User: The target is single-stranded DNA-binding protein from Comamonadaceae.

Target sequence: MIDALISGRIRGAVTVRTSKNGKPFAAWRIATTDKNGDGVLCSCIAFSTTAIDAVQRLSDGDSLAVSGEAAINAWQGNDGLQRQGLDVLAHAVLTAYHLGRKRKGSEPPQDDREGGAT

Starting nanobody, numbered sequentially: DVQLVESGGGLVQPGGSLRLSCAASGRTSSIILMGWFRQAPGKAREFVVAISRGGVTYDAVSLEGRFTISRDNAKNTVYLQINSLRPEDTAVYYCASISYGRFDAESIETLFDYWGQGTLVTVSS

Co-folded model of the target and the binder:
Amino acid sequence: MIDALISGRIRGAVTVRTSKNGKPFAAWRIATTDKNGDGVLCSCIAFSTTAIDAVQRLSDGDSLAVSGEAAINAWQGNDGLQRQGLDVLAHAVLTAYHLGRKRKGSEPPQDDREGGAT
Amino acid sequence: DVQLVESGGGLVQPGGSLRLSCAASGRTSSIILMGWFRQAPGKAREFVVAISRGGVTYDAVSLEGRFTISRDNAKNTVYLQINSLRPEDTAVYYCASISYGRFDAESIETLFDYWGQGTLVTVSS
């Protein structure tokens, strides 16, 4: 079993699927690199509400980290070459949104309420 | 390829308990999640519960904690303990697994790429 912490960038779209008789889930991909700098594509899925809420706000190219269980998915392609990827069941997702709020470029900083309110 | 074989279905009384088993064989090292769906007569197949290789569980909200999934990694087998059985739990129960990370499915049912034949659970009223 592989427990992993993976950081990288969203590759492509984040999809969220819901149904009345099912479990909601999110699916996305992460582009990252191994220790040699070679690209690694991670196919991710999440079932927890917190992880779904975190990742569904992200777009292609956005940075994130995930923690979860990984498996090596290997197959032989149509060209006869072995192909490998990581399949990740994400238990937790950490994004820049959680750490520092979404940055607003030309807008002034939002007023931050100090005391006096309930 | 992965093969899934369910067992343990049968006729039970309301309020009783039953334990279902699902043995996996084939490319079991590629399995990332195993779980259970059920299909009552005249209804769509619905998600029940799933468990990861590391023992993390995901339940359907409507099951009120009556369904407990566990796994034996040495046997590549998952178990579904069903307690406080009700007539509405009557269904064919299917074991299913997710073995590949191309997660472009339209629904949770289509996300699972391998399926067993099913085992019938009947709860008499």
């Amino acid at each position: 079993m592989i427990d992993a912490l993976i950081s990288g960038r969203i590759r492509g779209a984040v999809t969220v699927r819901t149904s009345k008789n099912g479990k909601p889930f999110a699916a996305w991909r992460i582009a990252t690199t191994d220790k040699n700098g070679d690209g690694v594509l991670c196919s991710c899925i999440a079932f927890s509400t917190t992880a779904i809420d975190a990742v569904q706000r992200l777009s292609d190219g956005d940075s994130l980290a995930v923690s979860g269980e990984a498996a090596i998915n290997a197959w032989q392609g149509n060209d006869g070459l072995q192909r490998q990827g990581l399949d990740v069941l994400a238990h937790a997702v950490l994004t820049a949104y959680h750490l520092g709020r979404k940055r607003k470029g030309s807008e002034p900083p939002q007023d931050d309420r100090e005391g006096g309110a309930t | 390829d992965v093969q899934l074989v369910e067992s343990g279905g049968g006729l039970v009384q309301p309020g009783g308990s039953l334990r279902l088993s699902c043995a996996a064989s084939g490319r079991t090292s590629s399995i990332i999640l195993m779980g259970w769906f059920r299909q009552a007569p005249g209804k769509a197949r619905e998600f029940v519960v799933a468990i990861s290789r590391g023992g993390v569980t995901y339940d359907a909200v409507s099951l009120e904690g009556r369904f407990t999934i566990s796994r034996d990694n040495a046997k590549n087998t998952v178990y579904l303990q069903i307690n406080s059985l009700r007539p509405e739990d009557t269904a064919v129960y299917y074991c299913a697994s997710i073995s590949y990370g191309r997660f472009d499915a339209e629904s949770i049912e289509t996300l699972f790429d391998y399926w067993g034949q099913g085992t019938l659970v009947t709860v008499s009223s």

Model: All structures and outcomes here come from a structural model, so they are plausible predictions that no measurement has verified.

User: What does I108L do in the binder's CDR3?

Model: Predicted binding is unchanged. I108 rests against the target's K23, F25 and F47. Leucine keeps K23 and F25 and trades F47 for G22, so a similarly sized hydrophobic side chain seems to serve equally well. The starting design remains the baseline.

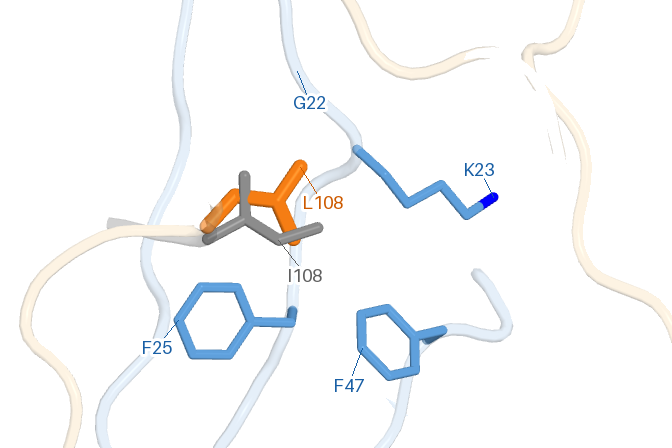
I108L beside target G22, K23, F25 and F47, with the old side chain in gray, the new one in orange and the target's residues in blue. Only one of the repeated predictions is pictured each time, with dashes for its possible hydrogen bonds; a bond that most other predictions lack is treated as absent in the text.

User: And V56N, in CDR2?

Model: This mutant ranks lower and is dropped. Both valine and asparagine lie against target H91, so no lost contact explains it. A polar amide may simply be a poorer partner for the histidine ring than a nonpolar side chain.

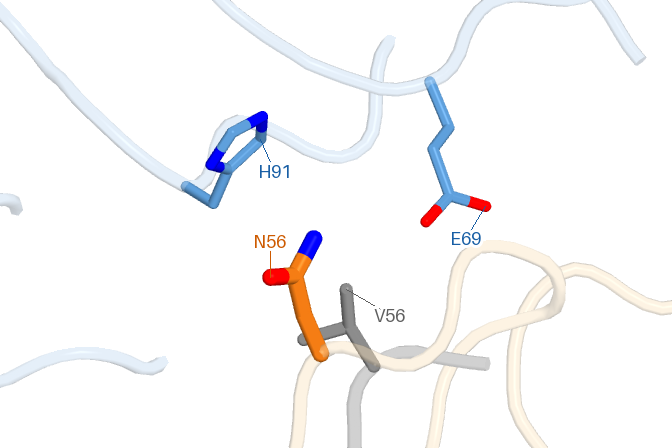
V56N with target E69 and H91.

User: What about A105Q in CDR3?

Model: It is predicted to be neutral, and A105 stays. This position hydrogen-bonds to target R17 through its backbone, which glutamine does just as alanine did. The longer side chain finds no partner of its own.

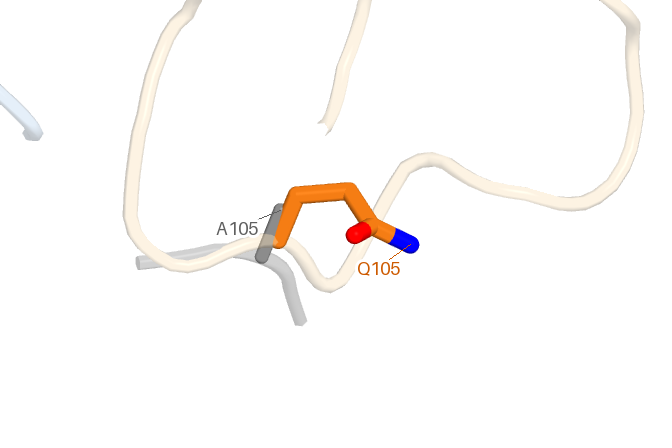
A close-up of A105Q, with no target residue near enough to draw.

User: How does I32A fare in CDR1?

Model: Predicted binding is improved, making this the new baseline. I32 only grazes target A71, D87 and L89, and alanine just brushes L89. Meanwhile, binder I98 gains contact with target F47, and binder Y100 with target A70 and D87. Removing bulk may let CDR3 settle, though some of these gains also appear in neutral mutants.

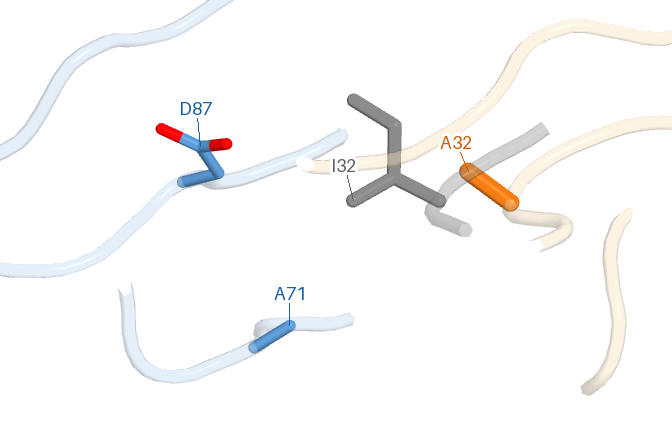
I32A with target A71 and D87.

User: What happens with A32Y/L33I/R53Y/E109D?

Model: The mutant ranks far lower and is discarded. In CDR1, Y32 only skims target I45 and D87, while I33 keeps target F47 and adds L89. In CDR2, Y53 still meets target M1 but lacks the backbone hydrogen bond R53 made to E69. Position 109 in CDR3 has no stable contact either way.

Binder Y100 also loses target A70, and F103 exchanges target D87 and V88 for A27. Renewed bulk at 32 and the missing bond are plausible causes, but no mutation is isolated.

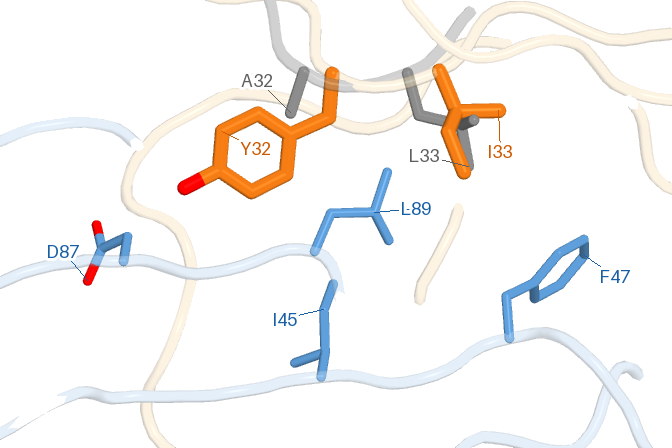
A32Y/L33I with target I45, F47, D87 and L89.

User: What does F103L do on its own?

Model: It is predicted to be deleterious, so F103 stays. This CDR3 ring spreads across target S43, I45, D87, V88 and L89, whereas leucine reaches only I45 and D87. In this setting, the lost coverage probably goes uncompensated.

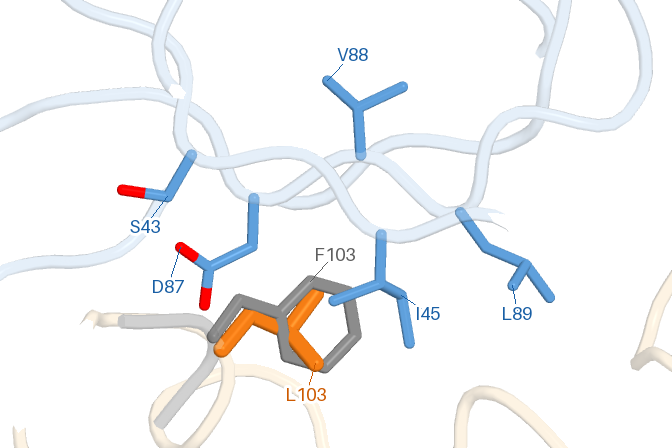
F103L with target S43, I45, D87, V88 and L89.

User: And S52V/I98Y/Y100H/G101L?

Model: Predicted binding is greatly reduced, and the baseline stands. In CDR2, valine lies against target E69, L89 and H91 but cannot make serine's hydrogen bond to E69. Binder R53 loses its bond to E69 too.

In CDR3, Y98 gives up target F47, and H100 keeps only a faint touch on D87 where tyrosine covered A70, A71 and D87. L101 reaches target S43, C44 and I45, but glycine's backbone bond to D87 is gone. Nonpolar contacts seem a poor exchange for these bonds, although the blame cannot be divided.

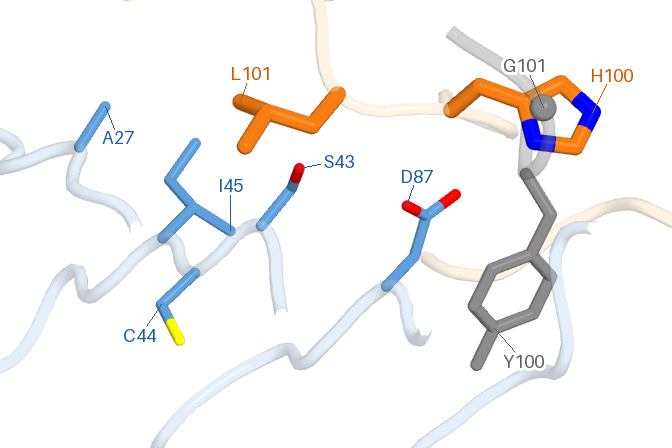
G101L and Y100H, with the old binder laid onto the new pose, near target A27, S43, C44, I45 and D87.

User: How does V56I compare with the baseline?

Model: The two rank about level, and valine is retained. Isoleucine sits against target H91 just as valine does. Together with V56N, this suggests that nonpolar character matters more here than an extra carbon.

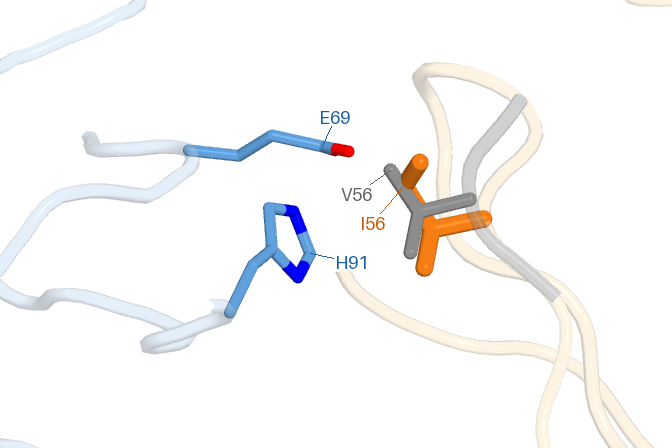
V56I with target E69 and H91.

User: What about D59S in CDR2?

Model: Predicted binding is unchanged, so it is not adopted. Aspartate and serine both make only glancing contact with target K23, suggesting that the negative charge contributes little. Binder L111 loses touch with target I45 at no evident cost.

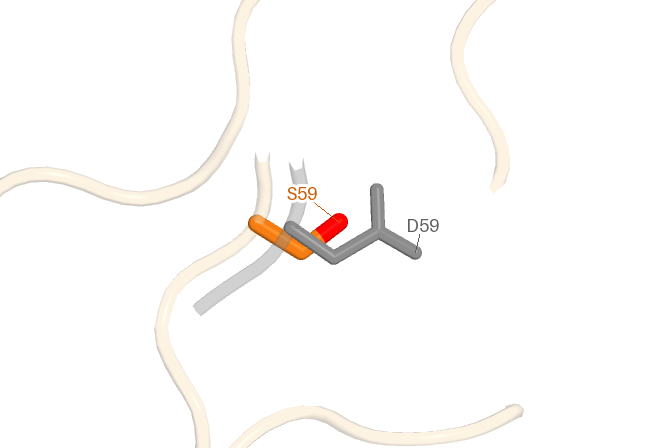
A close-up of D59S, with no target residue near enough to draw.

User: What does E109A do?

Model: This mutation is predicted to be neutral and is left out. Neither glutamate nor alanine holds a lasting contact with the target. Binder R102 gains a backbone hydrogen bond to target D87, without moving the ranking.

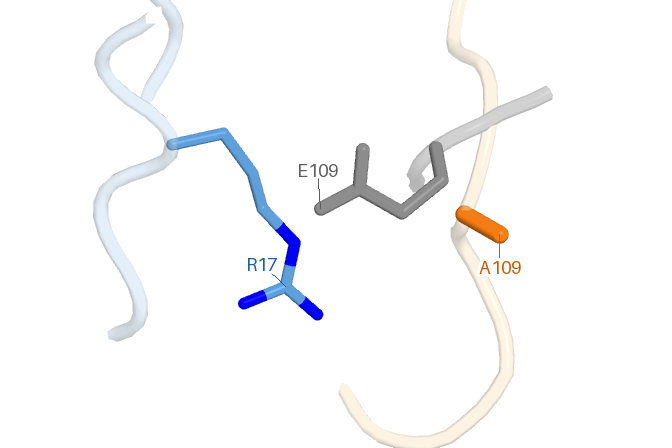
E109A with target R17.

User: And Y100F?

Model: It ranks alongside the baseline, which keeps tyrosine. Phenylalanine covers the same target residues, A70, A71 and D87, and adds E69. The ring apparently does the work, with the hydroxyl dispensable.

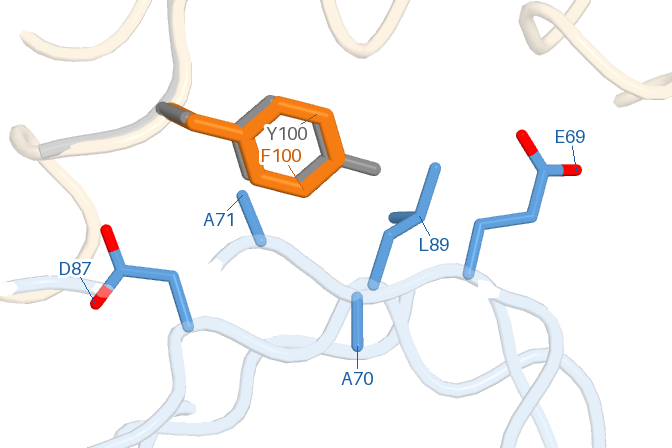
Y100F with target E69, A70, A71, D87 and L89.

User: How does I98L fare?

Model: It is predicted to be beneficial and joins I32A in the baseline. Both isomers lean on target F47, and leucine's different branching may fit that ring better. The contacts offer little explanation: binder Y58 gains packing against target H91, but that also happens in neutral mutants.

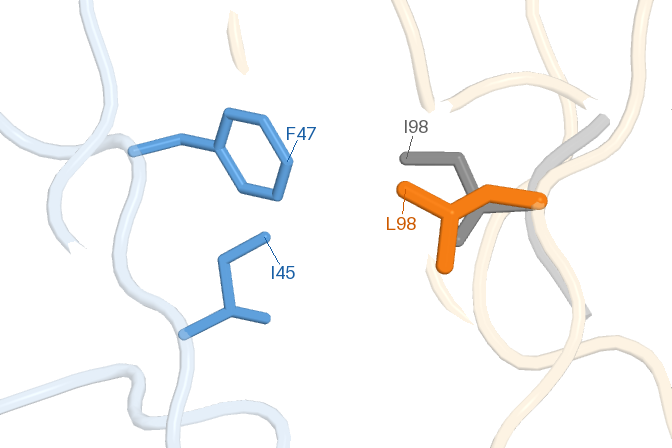
I98L with target I45 and F47.

User: What happens with R53G?

Model: Predicted binding holds steady, and the baseline keeps arginine. Glycine gives up contact with target M1 but preserves the backbone hydrogen bond to E69, while binder Y100 gains contact with E69. The main chain appears to be what counts here.

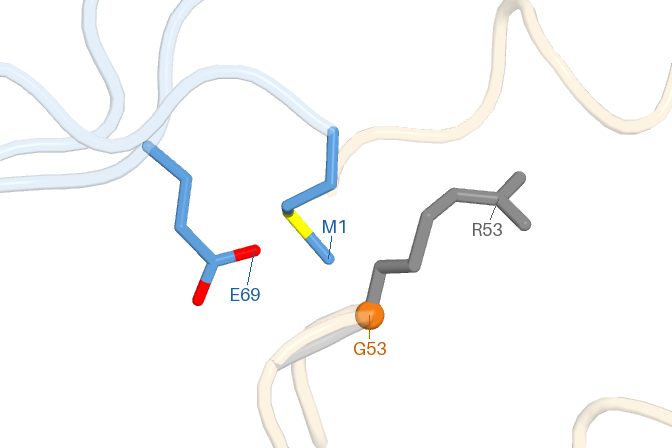
R53G with target M1 and E69.

User: What about S52D next to it?

Model: This mutant ranks lower and is set aside. Serine hydrogen-bonds to target E69, whereas aspartate puts a negative charge beside that glutamate. D52 does bond to target H91, but binder Y58 loses its own bond to H91 and its contact with S48. Charge repulsion and the disturbed tyrosine probably outweigh the gain.

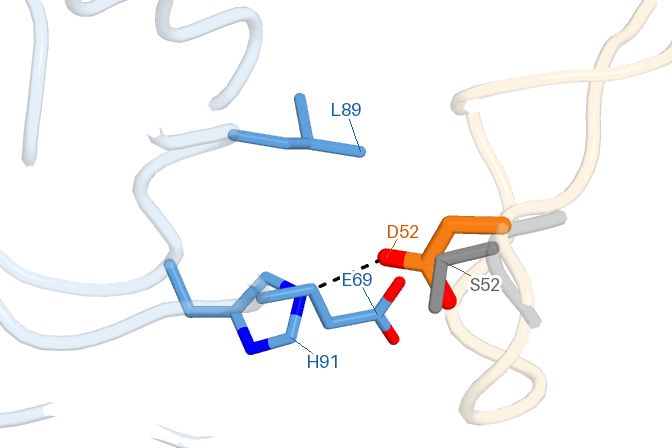
S52D with target E69, L89 and H91.

User: And R53G/D59N/F103T/S107T?

Model: Predicted binding is improved, and the whole set enters the baseline. G53 keeps the backbone bond to target E69. N59 keeps the backbone bond to target K23 that D59 makes in the preceding baseline. T103 touches target A27 and I45 in place of phenylalanine's broader patch, and T107, like serine, only brushes target F25.

Elsewhere, binder Y58 gains target K23 and binder A105 bonds to target R17, while binder G101 loses its bond to target D87. R53G alone is neutral, and the others are not isolated, so none can take the credit. Despite F103L, a large ring at 103 is evidently not essential in this combination.

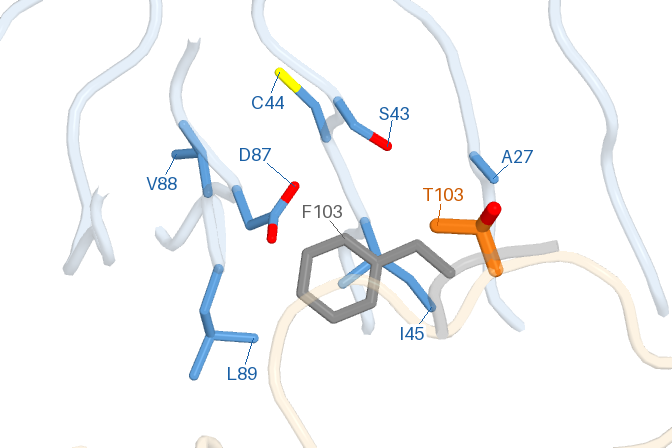
F103T with target A27, S43, C44, I45, D87, V88 and L89.

User: What does I108T do?

Model: It is predicted to be strongly deleterious, so I108 stays. Isoleucine nestles against target G22, K23 and F47, but threonine merely grazes R17 and F25. The binder shifts, losing the bond from its N59 to target K23 and the contact of its L98 with target F47. Since leucine is tolerated, threonine is probably too small and polar to anchor this region.

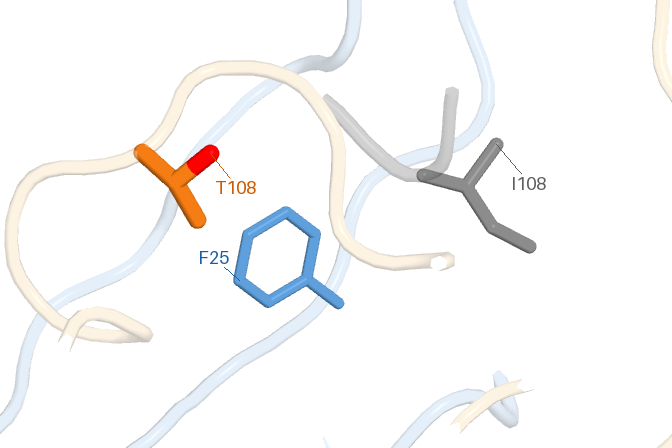
I108T near target F25, with the old binder laid onto the new pose.

User: How about A105E?

Model: The mutant ranks far lower and is not kept. Glutamate retains the backbone bond to target R17 but forms no salt bridge with it. The binder moves, and its G53 and N59 lose their bonds to target E69 and K23. Glutamine is tolerated in the starting design, so charge is the likelier problem, perhaps because binder E106 already pairs with R17. The contacts do not settle this.

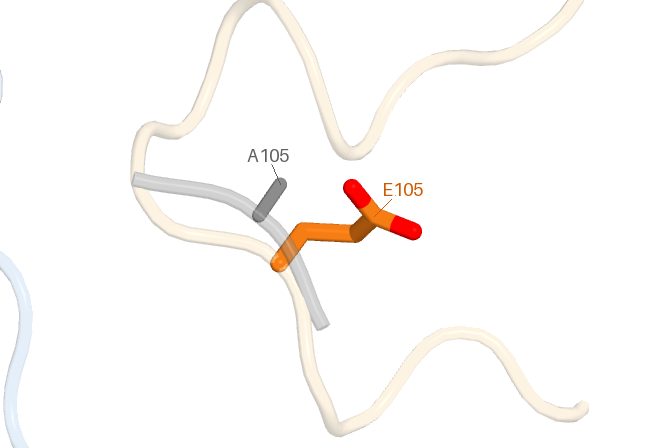
A close-up of A105E, with no target residue near enough to draw.

User: Which design is best overall?

Model: The one carrying I32A/R53G/D59N/I98L/F103T/S107T. It ranks far higher than the start, and its interface is predicted with confidence.

Its sequence: DVQLVESGGGLVQPGGSLRLSCAASGRTSSIALMGWFRQAPGKAREFVVAISGGGVTYNAVSLEGRFTISRDNAKNTVYLQINSLRPEDTAVYYCASLSYGRTDAETIETLFDYWGQGTLVTVSS

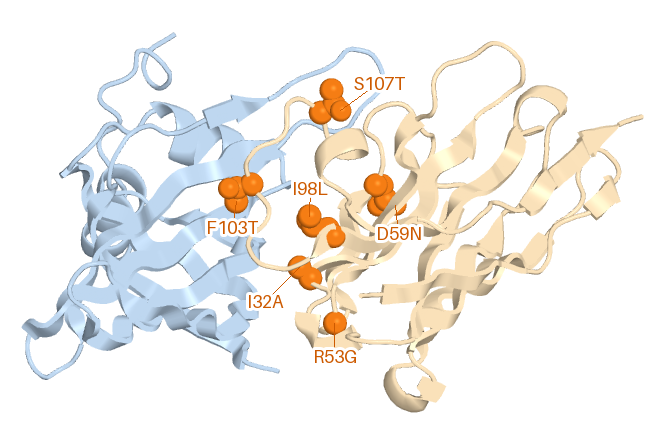
The final complex, with the target in pale blue, the binder in pale orange and side chains that differ from the start as orange spheres.

User: What does this target want from a binder?

Model: The predictions favor hydrophobic side chains around target F47, supplied by binder L33, L98, I108 and L111, with L111 also covering target F25 and I45. They favor an aromatic ring at binder 100 over the target strand from E69 to A71, and a nonpolar residue at 56 against target H91, which binder Y58 also hydrogen-bonds.

Polar contacts complete the modelled interface. Binder S52 and the backbones of G53 and G54 hold target E69, the N59 backbone holds target K23, and the A105 backbone and E106 side chain hold target R17. A small residue is favored at binder 32, while the best choice at 103 appears to depend on the other mutations.

The predictions argue against negative charge at binder 52 or 105, small polar replacements at 56 or 108, and combinations that break the hydrogen bonds to target E69.